The target was L-rhamnose 1-epimerase.

Target sequence: MRRVAQVIGLRPGKAAEYRELHRAVPGPVLDRLRRSHIANYSIHLLGDRLFSYFEYHGEDLAADLALMADDPATQEWWRLTAPCQRPVDEAGPGAWWASGEQVFLME

Starting antibody Fv, with each chain numbered sequentially: VH: QVQLVQSGAEVKKPGASVKVSCKASGYTFYMNFDHWVRQAPGQGLEWMGRIFLAEGFPKYAPRLQDRVTMTRDTSTSTVYMELSSLRSEDTAVYYCARDELLLGLEYWGQGTTVTVSS VL: DVVMTQSPLSLPVTLGQPASISCKSSQSLLSSSGNNYLHWFQQRPGQSPRRLIYKASNRASGVPDRFSGSGSGTDFTLKISRVEAEDVGVYYCMQQYTALSTFGQGTRLEIK

The two are predicted to dock like this:
Amino acid sequence: MRRVAQVIGLRPGKAAEYRELHRAVPGPVLDRLRRSHIANYSIHLLGDRLFSYFEYHGEDLAADLALMADDPATQEWWRLTAPCQRPVDEAGPGAWWASGEQVFLME
Amino acid sequence: QVQLVQSGAEVKKPGASVKVSCKASGYTFYMNFDHWVRQAPGQGLEWMGRIFLAEGFPKYAPRLQDRVTMTRDTSTSTVYMELSSLRSEDTAVYYCARDELLLGLEYWGQGTTVTVSS
Amino acid sequence: DVVMTQSPLSLPVTLGQPASISCKSSQSLLSSSGNNYLHWFQQRPGQSPRRLIYKASNRASGVPDRFSGSGSGTDFTLKISRVEAEDVGVYYCMQQYTALSTFGQGTRLEIK
Repeated sequence: MRRVAQVIGLRPGKAAEYRELHRAVPGPVLDRLRRSHIANYSIHLLGDRLFSYFEYHGEDLAADLALMADDPATQEWWRLTAPCQRPVDEAGPGAWWASGEQVFLME
Repeated sequence: QVQLVQSGAEVKKPGASVKVSCKASGYTFYMNFDHWVRQAPGQGLEWMGRIFLAEGFPKYAPRLQDRVTMTRDTSTSTVYMELSSLRSEDTAVYYCARDELLLGLEYWGQGTTVTVSS
Repeated sequence: DVVMTQSPLSLPVTLGQPASISCKSSQSLLSSSGNNYLHWFQQRPGQSPRRLIYKASNRASGVPDRFSGSGSGTDFTLKISRVEAEDVGVYYCMQQYTALSTFGQGTRLEIK
């Protein structure tokens, strides 16, 4: 099992829209996440940033993320959520979410 | 407006490889796909594959899967398609095209002619 | 693979008359959100393809209103209400319902 924590910025004026979108995430989007072995997925808003956390129970995270990118329901969802978001500088070139290094764990 | 500008024509021998580039100018939204489509002389359009720009995840047509590689360099807004083990039937015009998440291929490059002959 | 079948493959039309092109898919292209992921492209002689219609019925920017798309599921139609000389070219449908996109064979429109 792998723990993944990430951060992305919110574009100015998009926090209310982002909250509203997540009041009822479409069932097919949640189903794709489950089929990609993602559990305990949460997104936390603080200031102009979003912090996500999930637990990965599969064998190949890159392959399971690629299956999400192939999924039409997920692409339709990203068309709504991605315009609200802005990569942080720490993400590096080409990355959308910036990944954090785990520096502490208490189970 | 996005403009897609491709690298120039290539002449190759059978068994060689070719790498075609496609540079985007204008506004770029990273949650997009770039596709490659080829057209042999007098033939229809053949979808070759796509690459997700944000993470670099490719998907290839099964017929070409073992010979094609797609990559991207986001720092230069450039995508690449490399086709190996070239055959005469790979002679075609190769197009890059940009897809804004299931809205079809809105922007197309000018095409790159690849000729495979001995 | 999703097979896209166009008919006719060759379409001679008199200037000013309507034209109609059929595209059929081997499986439904209708998503659970009610979108049909079927697109139409035009390729004029010597040019790159251009998008005409996306999601079955939405006209792309800059495309004349004489072009329209209709259909759902497996059966789709591109119509040109009054053919003009500049409409000469090859028309393709393309599915984007699966991650492995596929084109129809193309329909060559010619002025007779």

All structures and binding changes described here were predicted by computation, and none was observed experimentally.

Mutant 1 combined VH L101V with VL S31G and Y37R. In the starting design, VH Leu101 lay against target Gln75, Trp78 and Arg79, with a backbone hydrogen bond to the arginine. VL Tyr37 hydrogen-bonded to target Glu76, which VL Ser31 only grazed. Given these edits, the model expected greatly diminished binding. No reliable pose emerged, and the loss could not be assigned to any one edit. The starting design remained the incumbent.

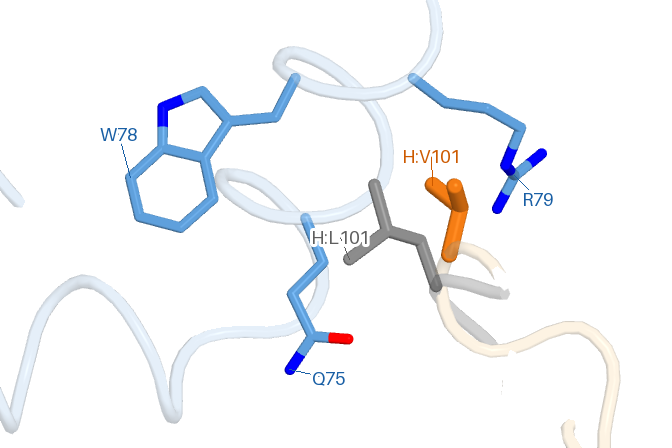
VH L101V is overlaid on the earlier pose, with the old side chain gray, the new one orange, and target Gln75, Trp78 and Arg79 blue. In every panel, a dashed line is a polar contact in that particular model; only those that persist from model to model count as bonds in the text.

Mutant 2 carried VH F29W, VH F33M and VL A99K. VH Phe29 had no consistent contact, VH Phe33 rested on target Ala69 and Gln75, and VL Ala99 sat against target Asp70. Together the changes seemed to hurt predicted binding severely. The complex was too uncertain to show which edit was responsible, and all were dropped.

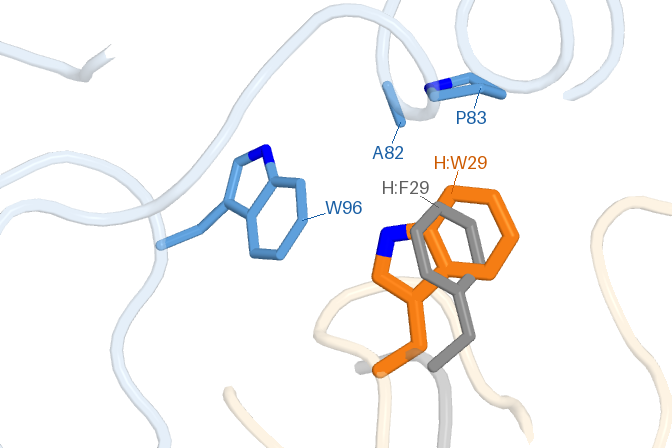
VH F29W is shown with target Ala82, Pro83 and Trp96.

Mutant 3 was VH F57M, replacing a CDR-H2 ring that covered Leu65 and Ala66 on a target helix. Placed in the incumbent, the edit appeared highly unfavorable to modelled binding. The model could not place the antibody with confidence. Since methionine is also nonpolar, the patch probably needed the breadth and rigidity of a ring as well as hydrophobicity.

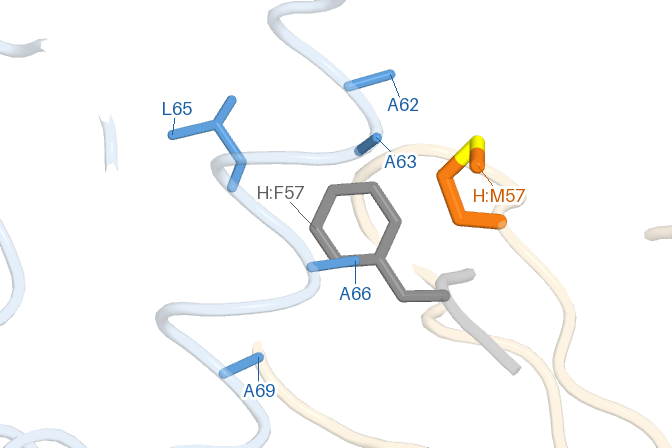
VH F57M is shown with target Ala62, Ala63, Leu65, Ala66 and Ala69.

Mutant 4, VL A99R, changed the small CDR-L3 residue lying against target Asp70. With this edit, the predicted association deteriorated sharply, and no dependable contacts could be read. Arginine might in principle have paired with the aspartate, but VH Arg50 and Lys59 already did so. Another long cation may have crowded the site and repelled them.

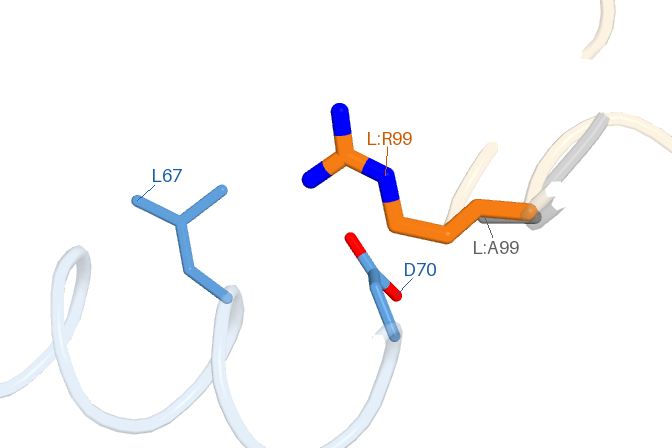
VL A99R is overlaid on the earlier pose beside target Leu67 and Asp70.

Mutant 5 was VH F33R, at the CDR-H1 ring that contacted target Ala69 and Gln75. The modelled interface was plausibly far less stable afterward. Its geometry was unresolved, but a likely cost was burying a charge where a nonpolar ring had met the helical surface.

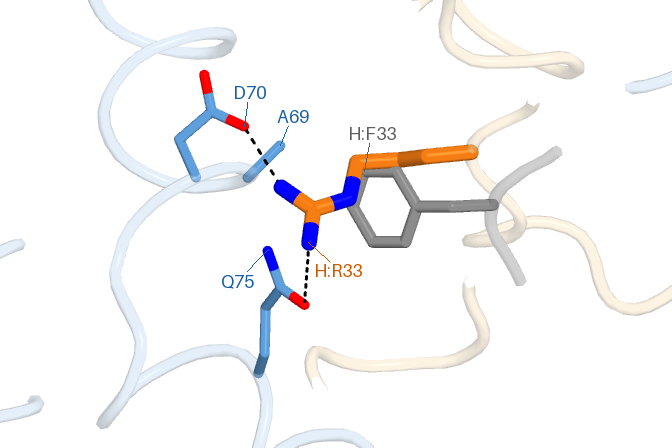
VH F33R is shown with target Ala69, Asp70 and Gln75.

Mutant 6, VH L102W, enlarged a CDR-H3 residue nestled against target Pro72 and Gln75. Applied to the incumbent, it was predicted to disfavor binding strongly. No trustworthy arrangement of the complex was found. The indole was perhaps too bulky for a space that accommodated leucine.

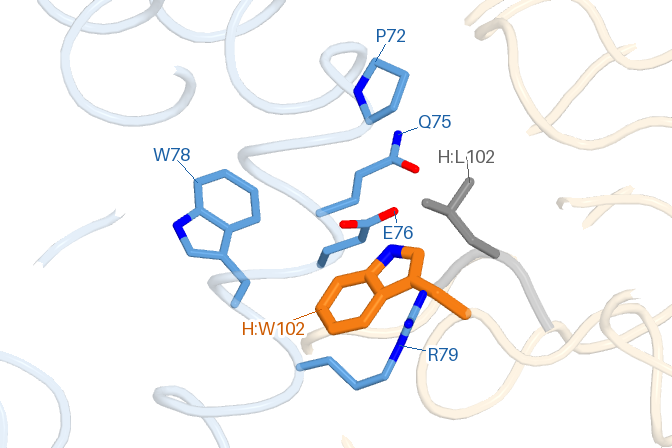
VH L102W is shown with target Pro72, Gln75, Glu76, Trp78 and Arg79.

Mutant 7 was VH F52D, where the phenylalanine had leaned on target Ala69 and Trp78. Given this edit, the model expected much weaker binding and offered no credible pose. Aspartate is short and costly to strip of water, so it was probably a poor partner for a methyl group and an indole.

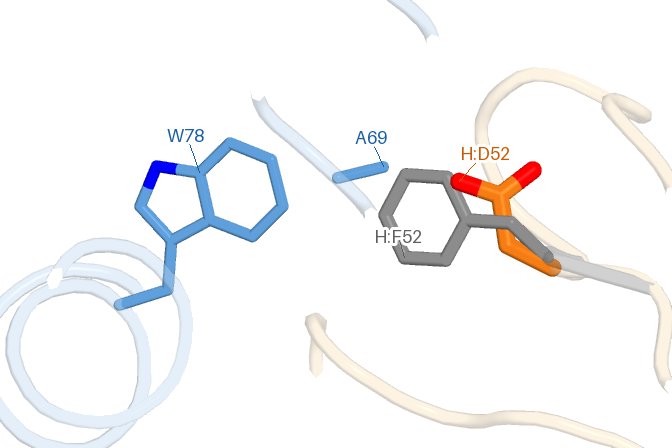
VH F52D is overlaid on the earlier pose beside target Ala69 and Trp78.

Mutant 8, VL Y37A, removed the phenol that both lay along target Glu76 and hydrogen-bonded to it. The change seemed to hurt badly in the prediction, leaving the binding mode undefined. Alanine could presumably supply neither the reach nor the hydroxyl. Losing this tyrosine may therefore have contributed to the result for mutant 1 as well.

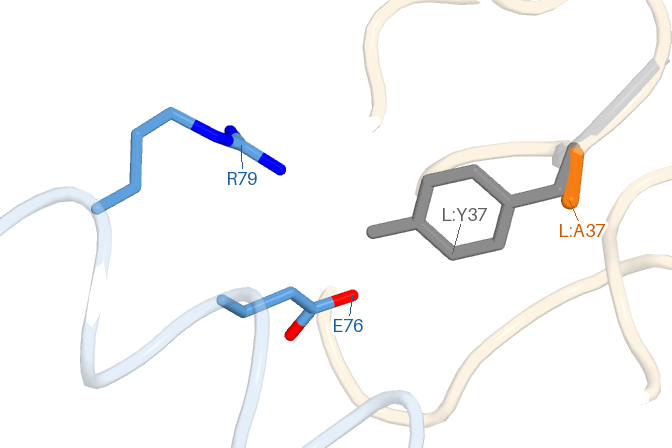
VL Y37A is overlaid on the earlier pose beside target Glu76 and Arg79.

Mutant 9 was VH L103E, at a leucine resting against target Arg79. In the incumbent, the edit appeared inconsequential for predicted binding, and it was not kept. The glutamate preserved the packing and added a salt bridge to Arg79. VH Glu100 also gained a backbone hydrogen bond to that arginine, and the like charge of VL Lys55 was no longer close to it. The cost of desolvating the new carboxylate may have cancelled these apparent gains.

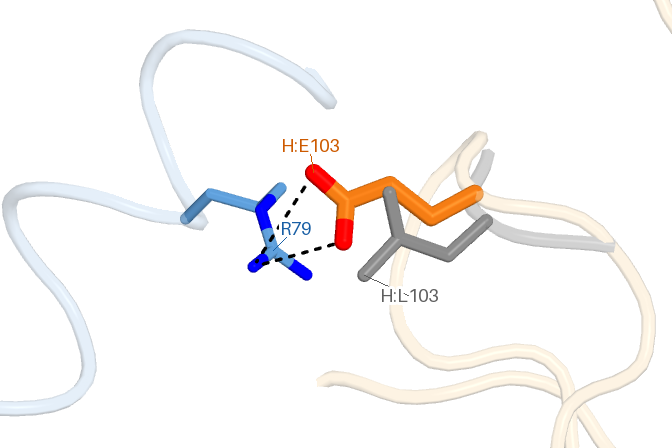
VH L103E is shown with target Arg79.

Mutant 10, VH L101N, altered the leucine set among target Gln75, Trp78 and Arg79. With it, the computed association seemed to deteriorate greatly, and the antibody had no well-defined position. Asparagine is close to leucine in size but polar, which suggested that the site needed nonpolar bulk. The shorter valine of mutant 1 might also have fallen short, although it was never tested alone.

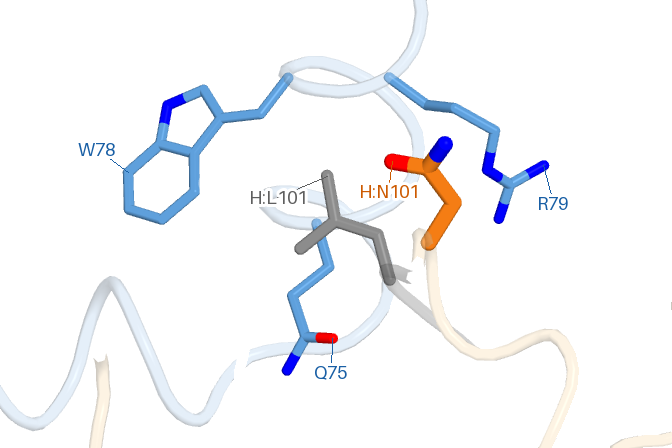
VH L101N is overlaid on the earlier pose beside target Gln75, Trp78 and Arg79.

Mutant 11 was VH A54P, at a CDR-H2 alanine that skimmed the target loop at Gly94, Ala95 and Trp96. The predicted interface was plausibly more stable, and this mutant became the incumbent. The proline itself only brushed Gly94 and Trp96. Framework residue VH Thr74 moved its hydrogen bond from the backbone of target Gly94 to that of Pro93, while VH Leu101 lost its backbone bond to target Arg79. These contacts did not clearly explain the gain, though proline may have stiffened CDR-H2 in a suitable shape.

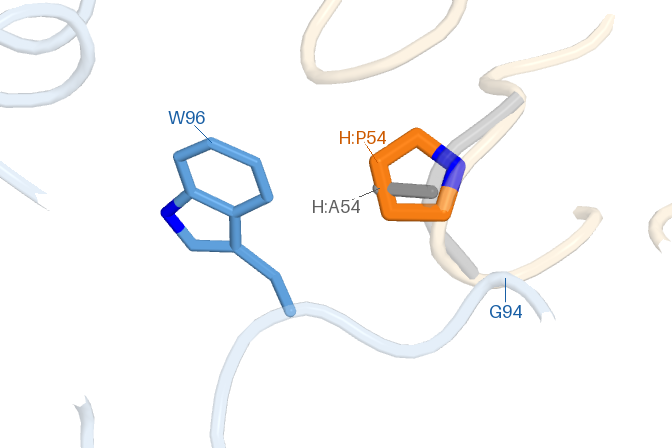
VH A54P is shown with target Gly94 and Trp96.

Mutant 12, VH Y30T, shortened a side chain that in the incumbent lay over target Gly94 and Trp96. The edit favored binding in the model and was carried forward with A54P. Threonine retained only a glancing contact with Trp96, so added packing was not the explanation. Possibly the large ring had fitted awkwardly against the target loop, or threonine better supported the conformation of CDR-H1.

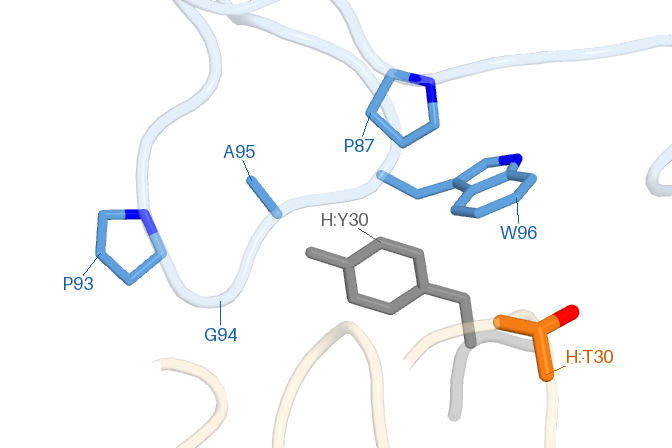
VH Y30T is shown with target Pro87, Pro93, Gly94, Ala95 and Trp96.

Mutant 13 was VH L103D, at the leucine that still lay against target Arg79. Given this edit, the model expected diminished binding, so the incumbent stood. Aspartate formed a salt bridge with Arg79 but lost the packing that the longer glutamate had preserved in mutant 9. Contact along the arginine side chain seemed to matter at least as much as pairing with its charge.

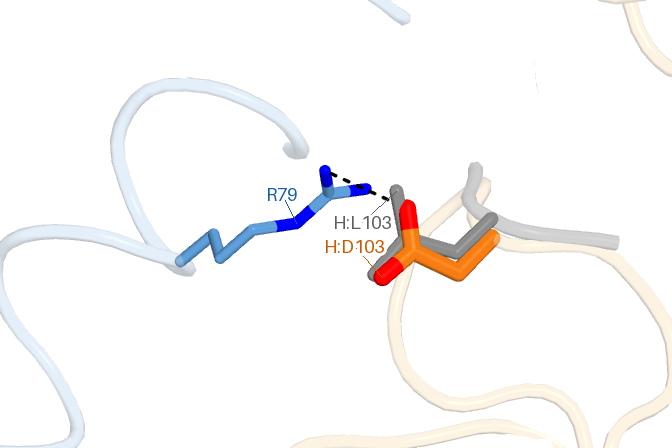
VH L103D is shown with target Arg79.

Mutant 14, VL N35Y, replaced an asparagine that hydrogen-bonded to target Glu76 in the incumbent. The change seemed to do little to predicted binding and was not retained. Tyrosine lay against Glu76 without the hydrogen bond, and VH Phe29 came into contact with target Gly94. A polar interaction had apparently been traded for packing of similar worth.

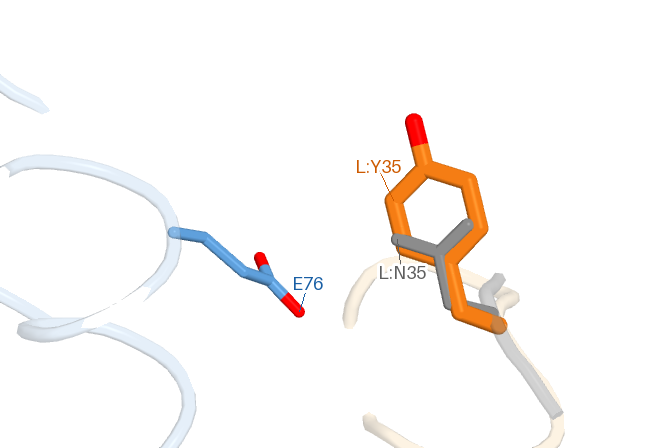
VL N35Y is shown with target Glu76.

Mutant 15 combined VH L102I, VH L103V and VL S31D. VH Leu102 had contacted target Pro72 and Gln75, VH Leu103 had met target Arg79, and VL Ser31 had just reached target Glu76. Placed in the incumbent, the set appeared favorable to computed binding, and all three edits were kept.

VH Ile102 held the old contacts, extended to Glu76 and made a backbone hydrogen bond to Gln75. VH Val103 stayed against Arg79, whereas VL Asp31 had no lasting contact. Elsewhere, VL Tyr37 reached target Pro72, and target Glu76 gained a salt bridge from VL Lys55 while losing its hydrogen bond with VL Ser33. The beta-branched residues may have seated CDR-H3 more snugly on the helix, but no single edit could be credited.

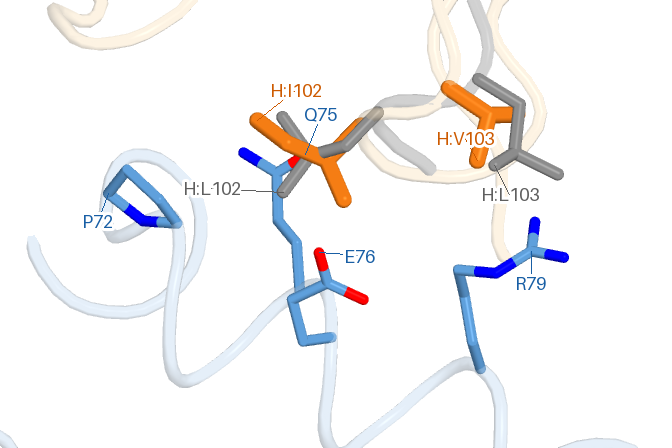
VH L102I and L103V are shown with target Pro72, Gln75, Glu76 and Arg79.

Mutant 16 carried VH M31F, P58I and V103D. VH Met31 had lain against target Trp78, Ala82 and Trp96, VH Pro58 had no regular partner, and VH Val103 touched target Arg79. With these edits, the modelled association seemed to hold about level, and the incumbent stayed.

VH Phe31 kept the methionine's partners, and VH Ile58 did not engage the target. VH Asp103 formed a salt bridge to Arg79 but sat near the like charge of target Glu76. VH Leu101 regained its backbone bond to Arg79, while the positive VL Lys55 again approached that arginine. Attractions and repulsions may have balanced, though the combination could also have masked a cost of the aspartate.

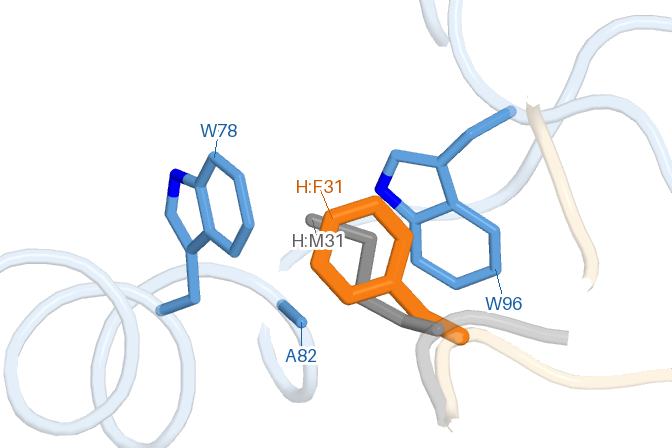
VH M31F is shown with target Trp78, Ala82 and Trp96.

Mutant 17 was VL Y97I, at a CDR-L3 tyrosine in marginal contact with target Pro72. The predicted interface was plausibly about as stable as before, and the edit was not adopted. Isoleucine touched Pro72 just as lightly, and VH Phe29 picked up a contact with target Ala82. The position was probably too peripheral for this exchange to matter.

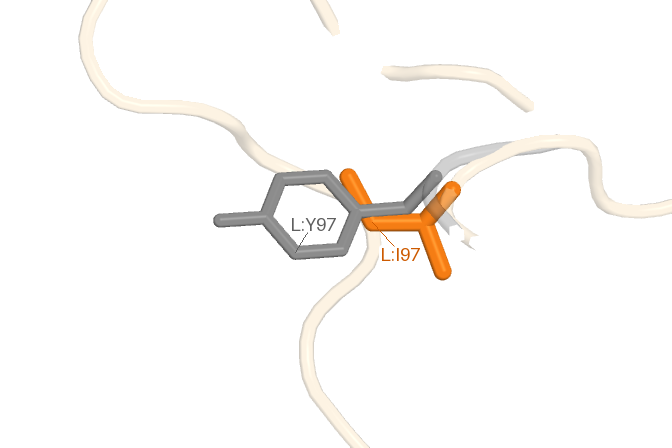
VL Y97I is shown with no target residue near enough to be drawn.

The best design overall was mutant 15, which carried VH Y30T, A54P, L102I and L103V together with VL S31D. Its predicted binding was far better than that of the start, and its interface was modelled with confidence.

Final sequence: VH: QVQLVQSGAEVKKPGASVKVSCKASGYTFTMNFDHWVRQAPGQGLEWMGRIFLPEGFPKYAPRLQDRVTMTRDTSTSTVYMELSSLRSEDTAVYYCARDELIVGLEYWGQGTTVTVSS VL: DVVMTQSPLSLPVTLGQPASISCKSSQSLLDSSGNNYLHWFQQRPGQSPRRLIYKASNRASGVPDRFSGSGSGTDFTLKISRVEAEDVGVYYCMQQYTALSTFGQGTRLEIK

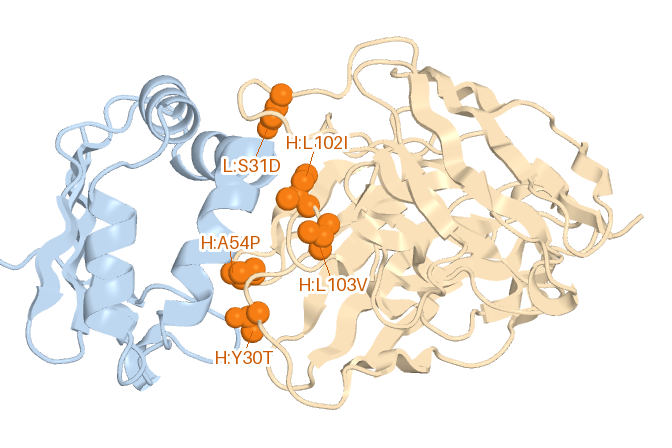
The whole final complex is shown with the target pale blue, the binder pale orange and the side chains that differ from the start as orange spheres.

Taken together, the predictions favored a nonpolar VH surface laid across the target's helical residues from Ala62 to Ala82. It rested on aromatic rings, with VH Phe57 on target Ala62, Leu65 and Ala66, VH Phe52 on Ala69 and Trp78, and VH Phe33 on Ala69 and Gln75. VH Met31 spanned target Trp78, Ala82 and Trp96, where phenylalanine also appeared to fit. In CDR-H3, the model preferred moderately sized aliphatic residues, with VH Leu101, Ile102 and Val103 following the target from Pro72 to Arg79.

Around this core, the favored design paired VH Arg50 and Lys59 with target Asp70 and kept the small VL Ala99 beside it. VL Tyr37 and Lys55 engaged target Glu76. Near the target's Pro93 to Trp96 loop, whose backbone VH Thr74 held, the predictions preferred proline at VH 54 and threonine at VH 30, despite their light contact.

The predictions argued against replacing the core rings with charged or flexible side chains, making VH 101 polar, putting a bulky ring at VH 102, truncating VL Tyr37 or placing a long cation at VL 99. An acid at VH 103 brought no predicted benefit from its salt bridge to target Arg79, and keeping nonpolar contact there appeared the safer choice.